# Mutating an antibody against ZapA

ZapA is a bacterial cell division protein. The site modelled here is a largely acidic helix and the strands and loops beside it.

Target sequence: MNDHEQNLVRVTIYGHEYTVRAVADPDYINEVAAYVDERMRETELNLDGPQSPTRISILAAMSITDELFTEKRKRSSSLEQIEDRAVALSNLVDEVLESSFKD

Starting antibody variable domains: VH: QVQLVESGGGVVQPGGSLRLSCAASGFTLSKYSMHWVRQVPGKGLEWVAIIFGIRGSQYYADSVQGRFTISRDNSKKTLFLRMNSLRAEDTAVYYCAKASPKYYEYDYWGQGTLVTVSS VL: DIQMTQSPSTLSASVGDRVTITCRASQGVGKALAWYQQKPGKAPKLLIYKASTLDSGVPSRFSGSGSGTEFTLTITSLQPEDFATYYCQQTLYRFTFGQGTKVEIK

This is the structural model for those sequences.
Amino acid sequence: MNDHEQNLVRVTIYGHEYTVRAVADPDYINEVAAYVDERMRETELNLDGPQSPTRISILAAMSITDELFTEKRKRSSSLEQIEDRAVALSNLVDEVLESSFKD
Amino acid sequence: QVQLVESGGGVVQPGGSLRLSCAASGFTLSKYSMHWVRQVPGKGLEWVAIIFGIRGSQYYADSVQGRFTISRDNSKKTLFLRMNSLRAEDTAVYYCAKASPKYYEYDYWGQGTLVTVSS
Amino acid sequence: DIQMTQSPSTLSASVGDRVTITCRASQGVGKALAWYQQKPGKAPKLLIYKASTLDSGVPSRFSGSGSGTEFTLTITSLQPEDFATYYCQQTLYRFTFGQGTKVEIK
Repeated sequence: MNDHEQNLVRVTIYGHEYTVRAVADPDYINEVAAYVDERMRETELNLDGPQSPTRISILAAMSITDELFTEKRKRSSSLEQIEDRAVALSNLVDEVLESSFKD
Repeated sequence: QVQLVESGGGVVQPGGSLRLSCAASGFTLSKYSMHWVRQVPGKGLEWVAIIFGIRGSQYYADSVQGRFTISRDNSKKTLFLRMNSLRAEDTAVYYCAKASPKYYEYDYWGQGTLVTVSS
Repeated sequence: DIQMTQSPSTLSASVGDRVTITCRASQGVGKALAWYQQKPGKAPKLLIYKASTLDSGVPSRFSGSGSGTEFTLTITSLQPEDFATYYCQQTLYRFTFGQGTKVEIK
């Protein structure tokens, strides 16, 4: 029996309604849709004159992807700082004990 | 119950500044886009500014770009409009409005505050 | 910007009349269209959103229709409290209003 129950979620993005089939929580799907909706409206507000919905969608996707890559870089930088402190402490312990393998 | 109450209107000379406040109650201010709309007495409605709920980004009508600043203090449940370099054509009743999600209709309005810019 | 043009600018009618107000957008707005009623000295009040959905508490004599660029507000039996100015608004971006339609007693 391969019948899998999924949620059908009605979302509204940039004045259009879509039905999304997903196993994820409907509240989460609506949160994602609201985020995309706002970014598309912001994107058009930053431009002179109206743009095609396709162009707005692409520009919004690029903007969201840029935000994603920026957040990934920030997270990696924070982890790198934590790792550097851990390595420094490990090296100090190794110096005291006279023996250590590489971390 | 949702309420919006504007304050801070008054008479000001051209080139002057004013800050309008909108006290919001009955909803979480940061969950919705909030707008300022103005109306010259006896005339139609003009959208002025938006602050978006999720990211808090701000956008303005061309007529006020660079002179007005929309902002909010979520802990005090207050929306603001800082108006600088005021001109005679800025004379209007100013409304704050709450937009619903999805279709951004203004389901609640304040009663408005009058700004008069007189030379 | 998306220009919103209402027709007519002023409308004279009697109690019991059927009233039709039209709103045209300079480009498609889907169903992102709201209608408001405003009486003198008062803030606007939401009547209809999503082109055709009545706001809670709005009498059923009000109805909205249309999508894209052409929209209509209809009052099927005008009442004394319906003499007011009516505005359409596109709510896609920049949120522009029509110039308004004043409904006056004949």

All structures and outcomes are computed, and none has been checked by experiment. Numbering is sequential along each chain, and residues without a chain label are ZapA's. Each trial is compared with the reference, the best design so far.

## Heavy-chain isoleucine 54 to phenylalanine

Q: This CDR-H2 isoleucine lies against Ala34, Tyr35 and Glu38. Does a ring suit the spot?

A: The mutation ranks higher and joins the reference. Phenylalanine keeps those contacts and reaches Glu31, probably covering more of the helix.

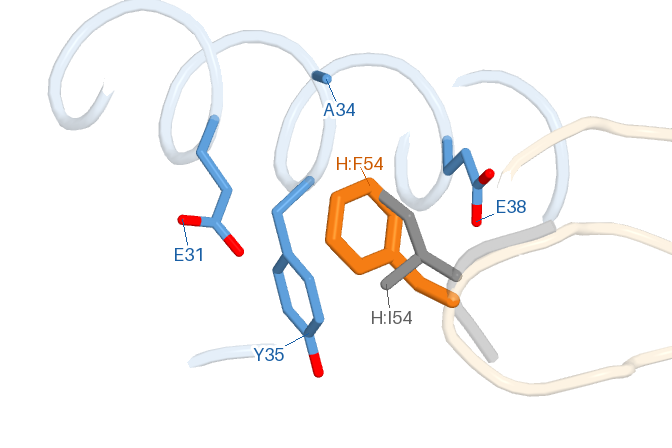
Heavy-chain isoleucine 54 (gray) to phenylalanine (orange), with ZapA's Glu31, Ala34, Tyr35 and Glu38 (blue). Each close-up shows one of several predicted models, with close polar atoms joined by dashes; a bond that most other predictions lack is treated as absent in the text.

## Light-chain tyrosine 93 to asparagine

Q: In CDR-L3, tyrosine touches Leu45 and hydrogen-bonds to Glu44. What does a smaller side chain do?

A: Predicted binding is stronger, so asparagine is carried forward. It makes the same contacts, which leaves the gain unexplained.

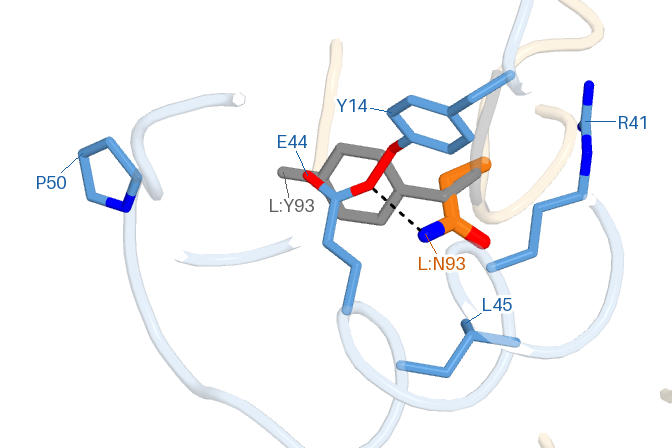
Light-chain tyrosine 93 to asparagine, with Glu44 and Leu45.

## Heavy-chain phenylalanine 52 to glutamine

Q: This CDR-H2 ring nestles among Glu38, Arg41, Glu42 and Leu45. Can an amide replace it?

A: The variant ranks far lower. Glutamine hydrogen-bonds to Glu38's backbone but loses Arg41 and Leu45. The pose shifts, and heavy-chain Tyr59 leaves Glu42 and Asn46, suggesting that the ring seats the loop.

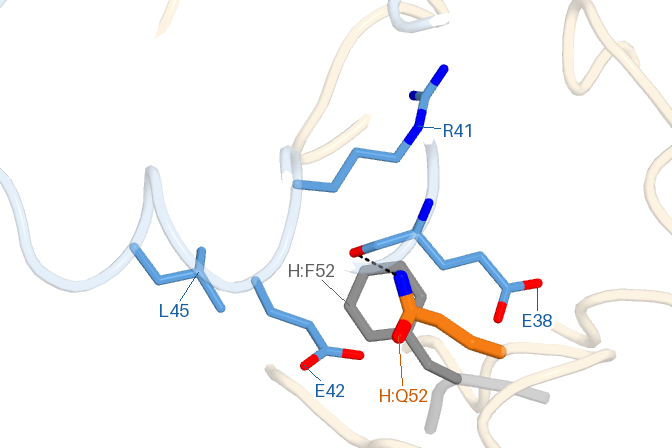
Heavy-chain phenylalanine 52 to glutamine, with Glu38, Arg41, Glu42 and Leu45.

## Heavy-chain phenylalanine 54 to isoleucine

Q: Phenylalanine covers Glu31, Ala34, Tyr35 and Glu38. What does reverting it do, now that light-chain Asn93 is present?

A: Predicted binding is weaker. The Glu31 contact disappears, again suggesting that the ring's reach matters.

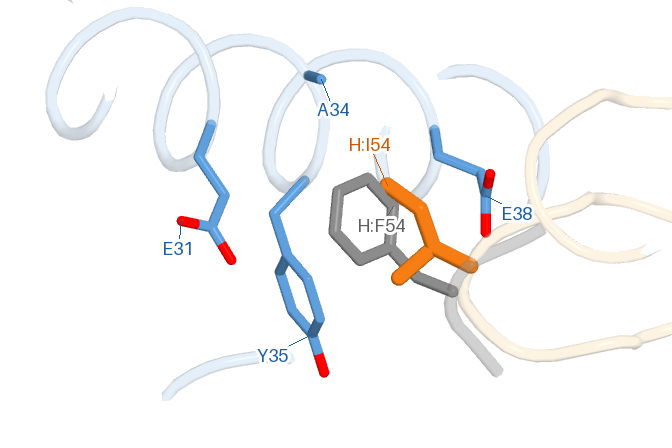
Heavy-chain phenylalanine 54 to isoleucine, with Glu31, Ala34, Tyr35 and Glu38.

## Heavy-chain lysine 102 to arginine

Q: This CDR-H3 lysine rests on Thr12. Is another positive residue equivalent?

A: Arginine ranks lower. It only grazes Thr12, so shape may count for more than charge here.

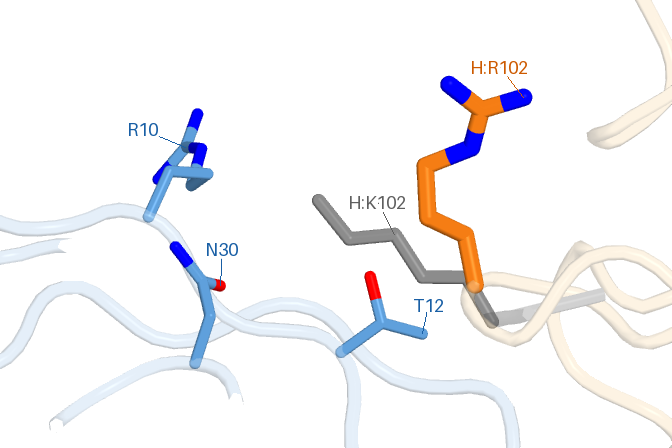
Heavy-chain lysine 102 to arginine, with Arg10, Thr12 and Asn30.

## Heavy-chain phenylalanine 54 to arginine

Q: The ring touches acidic Glu31 and Glu38 as well as Ala34 and Tyr35. How does a positive charge fare?

A: It is predicted to destabilize the complex. Arginine forms a salt bridge with Glu31, but heavy-chain Gly53 loses its backbone hydrogen bond to Glu38. The bridge apparently cannot repay the loss of that bond and the ring.

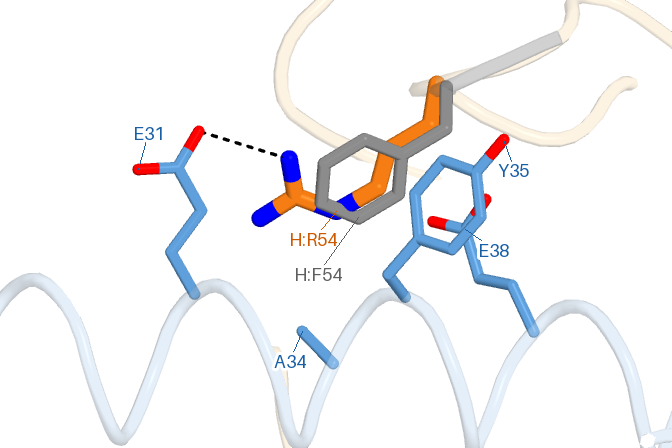
Heavy-chain phenylalanine 54 to arginine, with Glu31, Ala34, Tyr35 and Glu38.

## Heavy-chain tyrosine 104 to aspartate

Q: This CDR-H3 tyrosine hydrogen-bonds to Asp37 and leans on Arg41. What happens with an acid here?

A: Predicted binding is far weaker. Aspartate still touches Arg41 but loses Asp37, and the acidic helix may repel it. Nearby, heavy-chain Lys102 trades Thr12 for Asn30, and heavy-chain Tyr103 loses its hydrogen bond to Glu17.

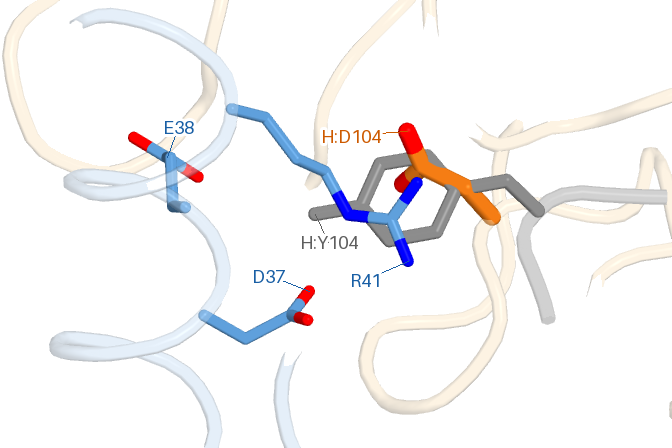
Heavy-chain tyrosine 104 to aspartate, with Asp37, Glu38 and Arg41.

## Heavy-chain serine 57 to proline; light-chain lysine 50 to arginine and arginine 94 to asparagine

Q: Serine hydrogen-bonds to Glu42, lysine pairs with Glu17, and light-chain Arg94 touches Leu45. Can they change together?

A: The combination ranks far lower. No reliable pose emerges, so contacts cannot explain it. Proline may distort CDR-H2, but its effect is not isolated.

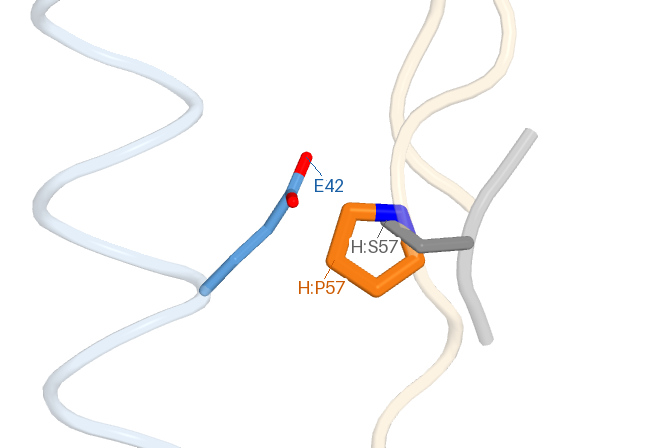
Heavy-chain serine 57 to proline, overlaid on the reference pose, with Glu42.

## Heavy-chain tyrosine 59 to leucine

Q: This CDR-H2 tyrosine lies across Glu42, Leu45 and Asn46, hydrogen-bonding to the last. Will leucine serve?

A: The mutation is predicted to be very harmful. Leucine merely brushes Arg41 and Glu42, and heavy-chain Phe52 loses Leu45, although heavy-chain Arg55 gains a salt bridge to Glu67. Tyrosine's length and hydroxyl probably both matter.

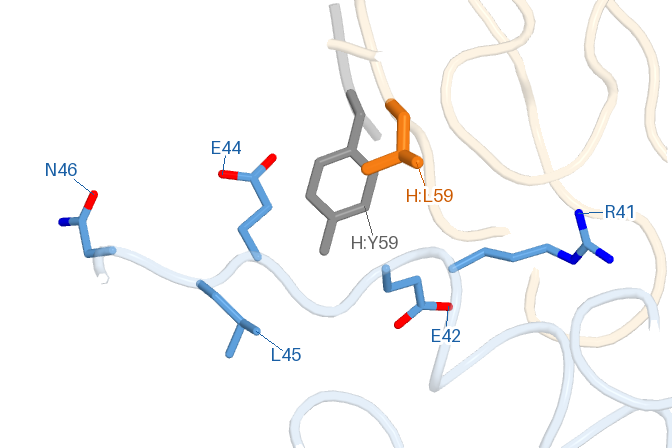
Heavy-chain tyrosine 59 to leucine, with Arg41, Glu42, Leu45 and Asn46.

## Light-chain lysine 50 to tryptophan

Q: This CDR-L2 lysine forms a salt bridge with Glu17. What if a large ring takes its place?

A: The swap is predicted to be harmless, ranking about level, and the reference stands. Tryptophan covers Thr12, Gly15 and Glu17. Meanwhile heavy-chain Lys102 bonds to Arg10's backbone, and light-chain Arg94 pairs with Glu44. These gains may offset the lost bridge.

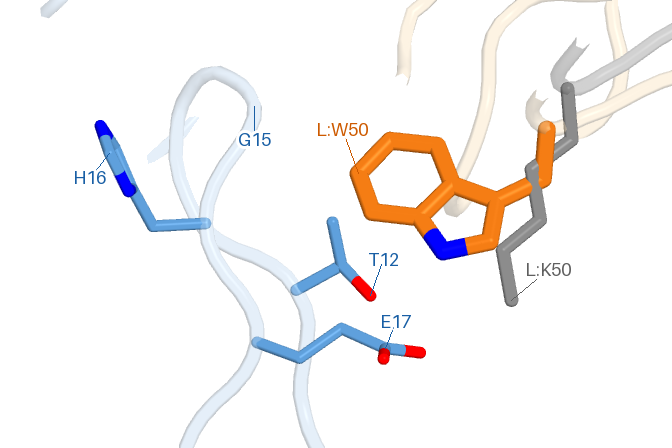
Light-chain lysine 50 to tryptophan, with Thr12, Gly15 and Glu17.

## Heavy-chain phenylalanine 52 to threonine and tyrosine 104 to proline; light-chain phenylalanine 95 to leucine

Q: Both heavy-chain rings press on Arg41 and contact its helix neighbors, while the light-chain ring just skims it. How do smaller residues fare?

A: They rank far lower, with no dependable pose. Losing the heavy-chain rings is a plausible cause, though the effects cannot be separated.

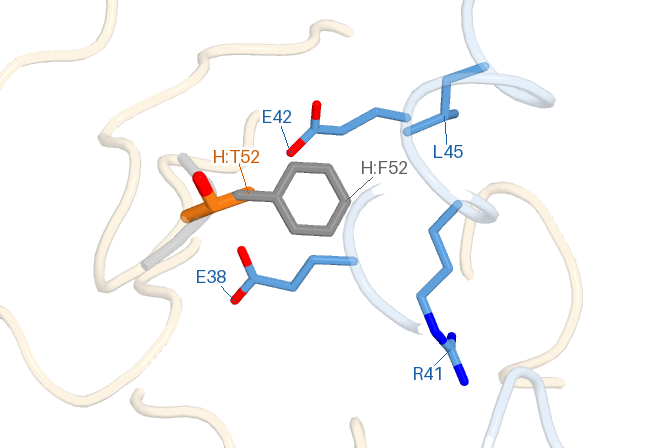
Heavy-chain phenylalanine 52 to threonine, overlaid on the reference pose, with Glu38, Arg41, Glu42 and Leu45.

## Light-chain leucine 92 to tyrosine

Q: This CDR-L3 leucine meets Tyr14, and its backbone bonds to Arg41. Does an aromatic fit?

A: Predicted binding is weaker. Tyrosine keeps those contacts, but light-chain Asn93 loses Leu45, perhaps displaced by the added bulk.

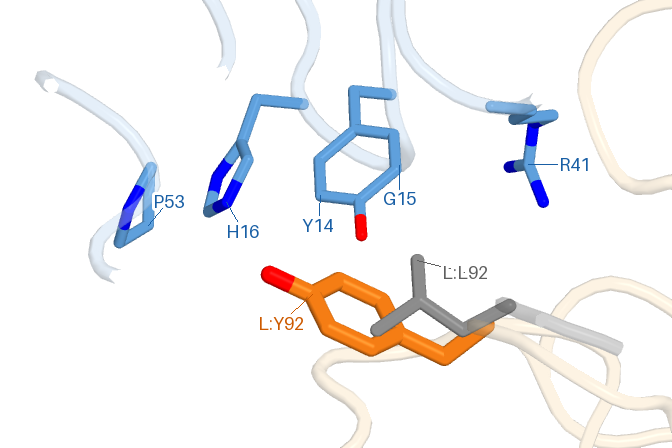
Light-chain leucine 92 to tyrosine, with Tyr14 and Arg41.

## Heavy-chain glycine 53 to histidine and tyrosine 103 to tryptophan; light-chain glutamine 27 to arginine

Q: Glycine's backbone bonds to Glu38. Tyrosine covers Thr12 and Gly15 and hydrogen-bonds to Glu17, while glutamine has no lasting contact. What do larger residues do?

A: The variant ranks higher and becomes the reference. Histidine keeps the backbone bond, tryptophan covers the same patch without the hydrogen bond, and arginine grazes Pro50. Light-chain Asn93 gains a hydrogen bond to Tyr14. That bond or the broader ring may help, but no single mutation can be credited.

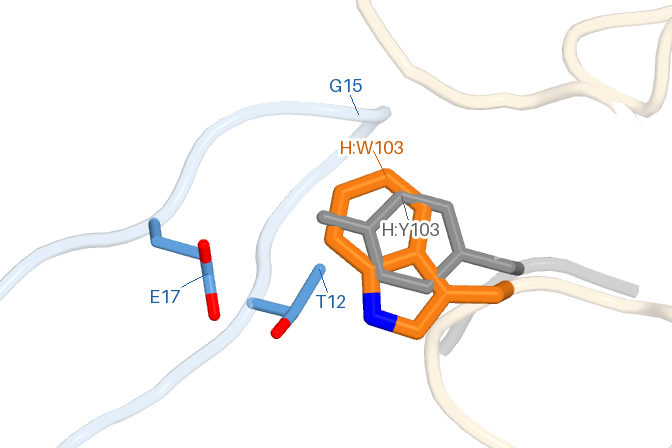
Heavy-chain tyrosine 103 to tryptophan, with Thr12, Gly15 and Glu17.

## Heavy-chain phenylalanine 52 to serine and tyrosine 59 to asparagine; light-chain leucine 92 to alanine

Q: The rings line the helix from Glu38 to Asn46, and leucine touches Tyr14. What follows from trimming them all?

A: Trimming is predicted to be harmful. Serine hydrogen-bonds to Glu38 and asparagine touches Leu45, but light-chain positions 92 and 93 both lose Tyr14. New contacts from heavy-chain Arg55 to Glu67 and heavy-chain Ser57 to Glu42 apparently cannot replace the lost surface.

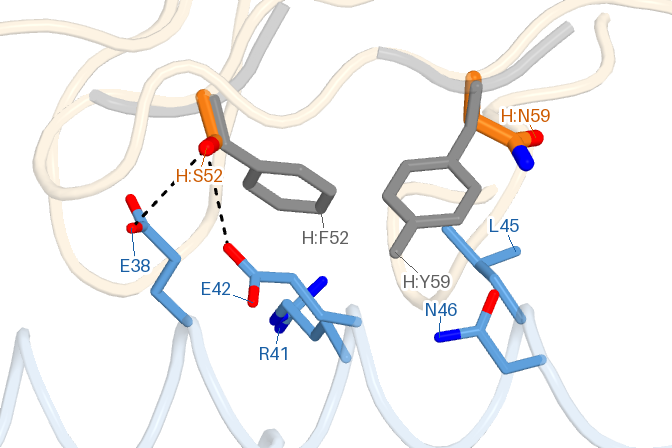
Heavy-chain phenylalanine 52 to serine and tyrosine 59 to asparagine, with Glu38, Leu45 and Asn46.

## Heavy-chain phenylalanine 52 to aspartate, tyrosine 59 to valine and tryptophan 103 to arginine

Q: The first two share Glu42 and Leu45, while tryptophan covers Thr12, Gly15 and Glu17. Can charged and branched residues substitute?

A: This design ranks far lower and yields no trustworthy pose. Removing the rings while adding an acid near glutamates may be responsible.

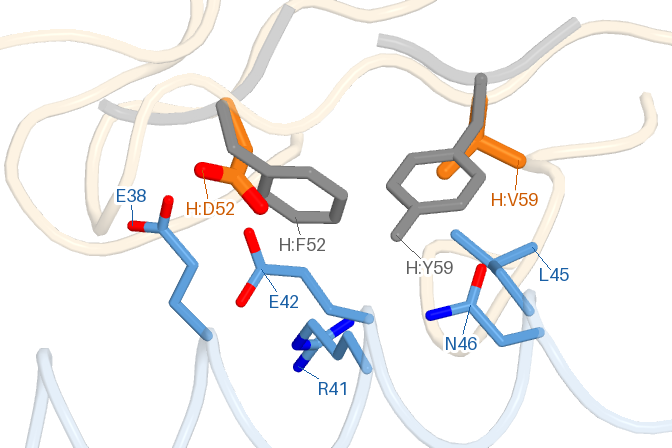
Heavy-chain phenylalanine 52 to aspartate and tyrosine 59 to valine, overlaid on the reference pose, with Glu38, Glu42 and Leu45.

## Heavy-chain serine 57 to phenylalanine and tyrosine 104 to tryptophan; light-chain threonine 91 to tryptophan

Q: These hydrogen-bond to Glu42, Asp37 and Arg41 respectively, threonine through its backbone. How is extra bulk received?

A: It is predicted to destabilize the complex greatly. The Asp37 and Arg41 bonds survive, but phenylalanine touches Glu42 without bonding. Heavy-chain Tyr59 loses Glu42 and Asn46, possibly through crowding.

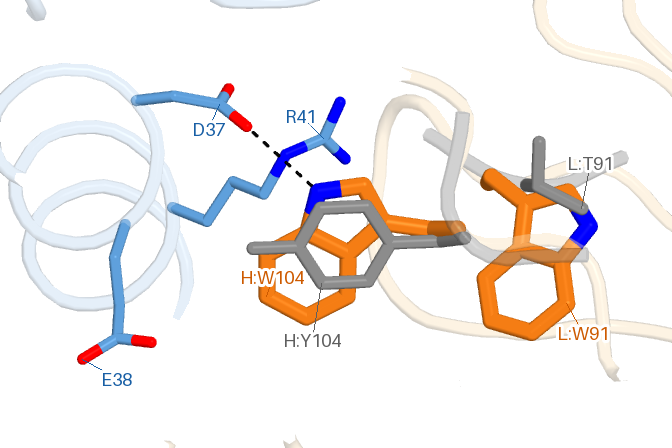
Heavy-chain tyrosine 104 to tryptophan and light-chain threonine 91 to tryptophan, with Asp37, Glu38 and Arg41.

## What ZapA wants from a binder

The best design carries heavy-chain His53, Phe54 and Trp103 with light-chain Arg27 and Asn93. It ranks far higher than the start, and its interface is predicted with confidence.

Final sequence: VH: QVQLVESGGGVVQPGGSLRLSCAASGFTLSKYSMHWVRQVPGKGLEWVAIIFHFRGSQYYADSVQGRFTISRDNSKKTLFLRMNSLRAEDTAVYYCAKASPKWYEYDYWGQGTLVTVSS VL: DIQMTQSPSTLSASVGDRVTITCRASRGVGKALAWYQQKPGKAPKLLIYKASTLDSGVPSRFSGSGSGTEFTLTITSLQPEDFATYYCQQTLNRFTFGQGTKVEIK

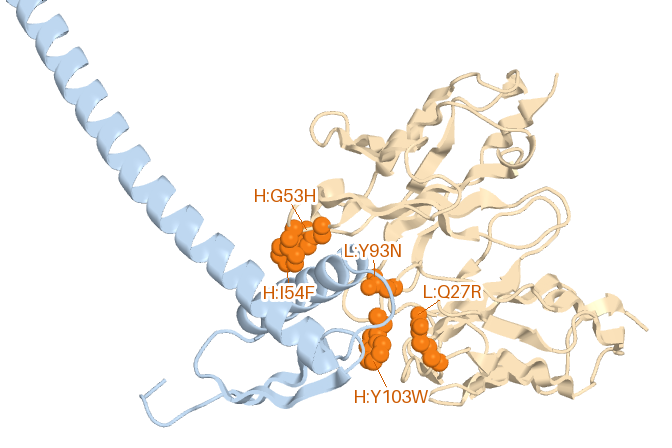
The final complex, with ZapA pale blue, the antibody pale orange and mutated side chains as orange spheres.

The predictions favor aromatic residues along ZapA's helix, despite its charge: heavy-chain Phe52 and Phe54 for packing, and heavy-chain Tyr59 and Tyr104 for packing plus hydrogen bonds to Asn46 and Asp37.

Over the strands, they favor lysine at heavy-chain 102 and accommodate a large ring at heavy-chain 103, while light-chain 50 accepts lysine or tryptophan. Near Tyr14 and Arg41, light-chain Leu92 and Asn93 are each preferred to tyrosine.

They argue against shrinking the helix-facing rings, placing acids beside the acidic helix, or adding several bulky residues around those rings at once. In these models, a new salt bridge does not make up for a ring lost from the helix face.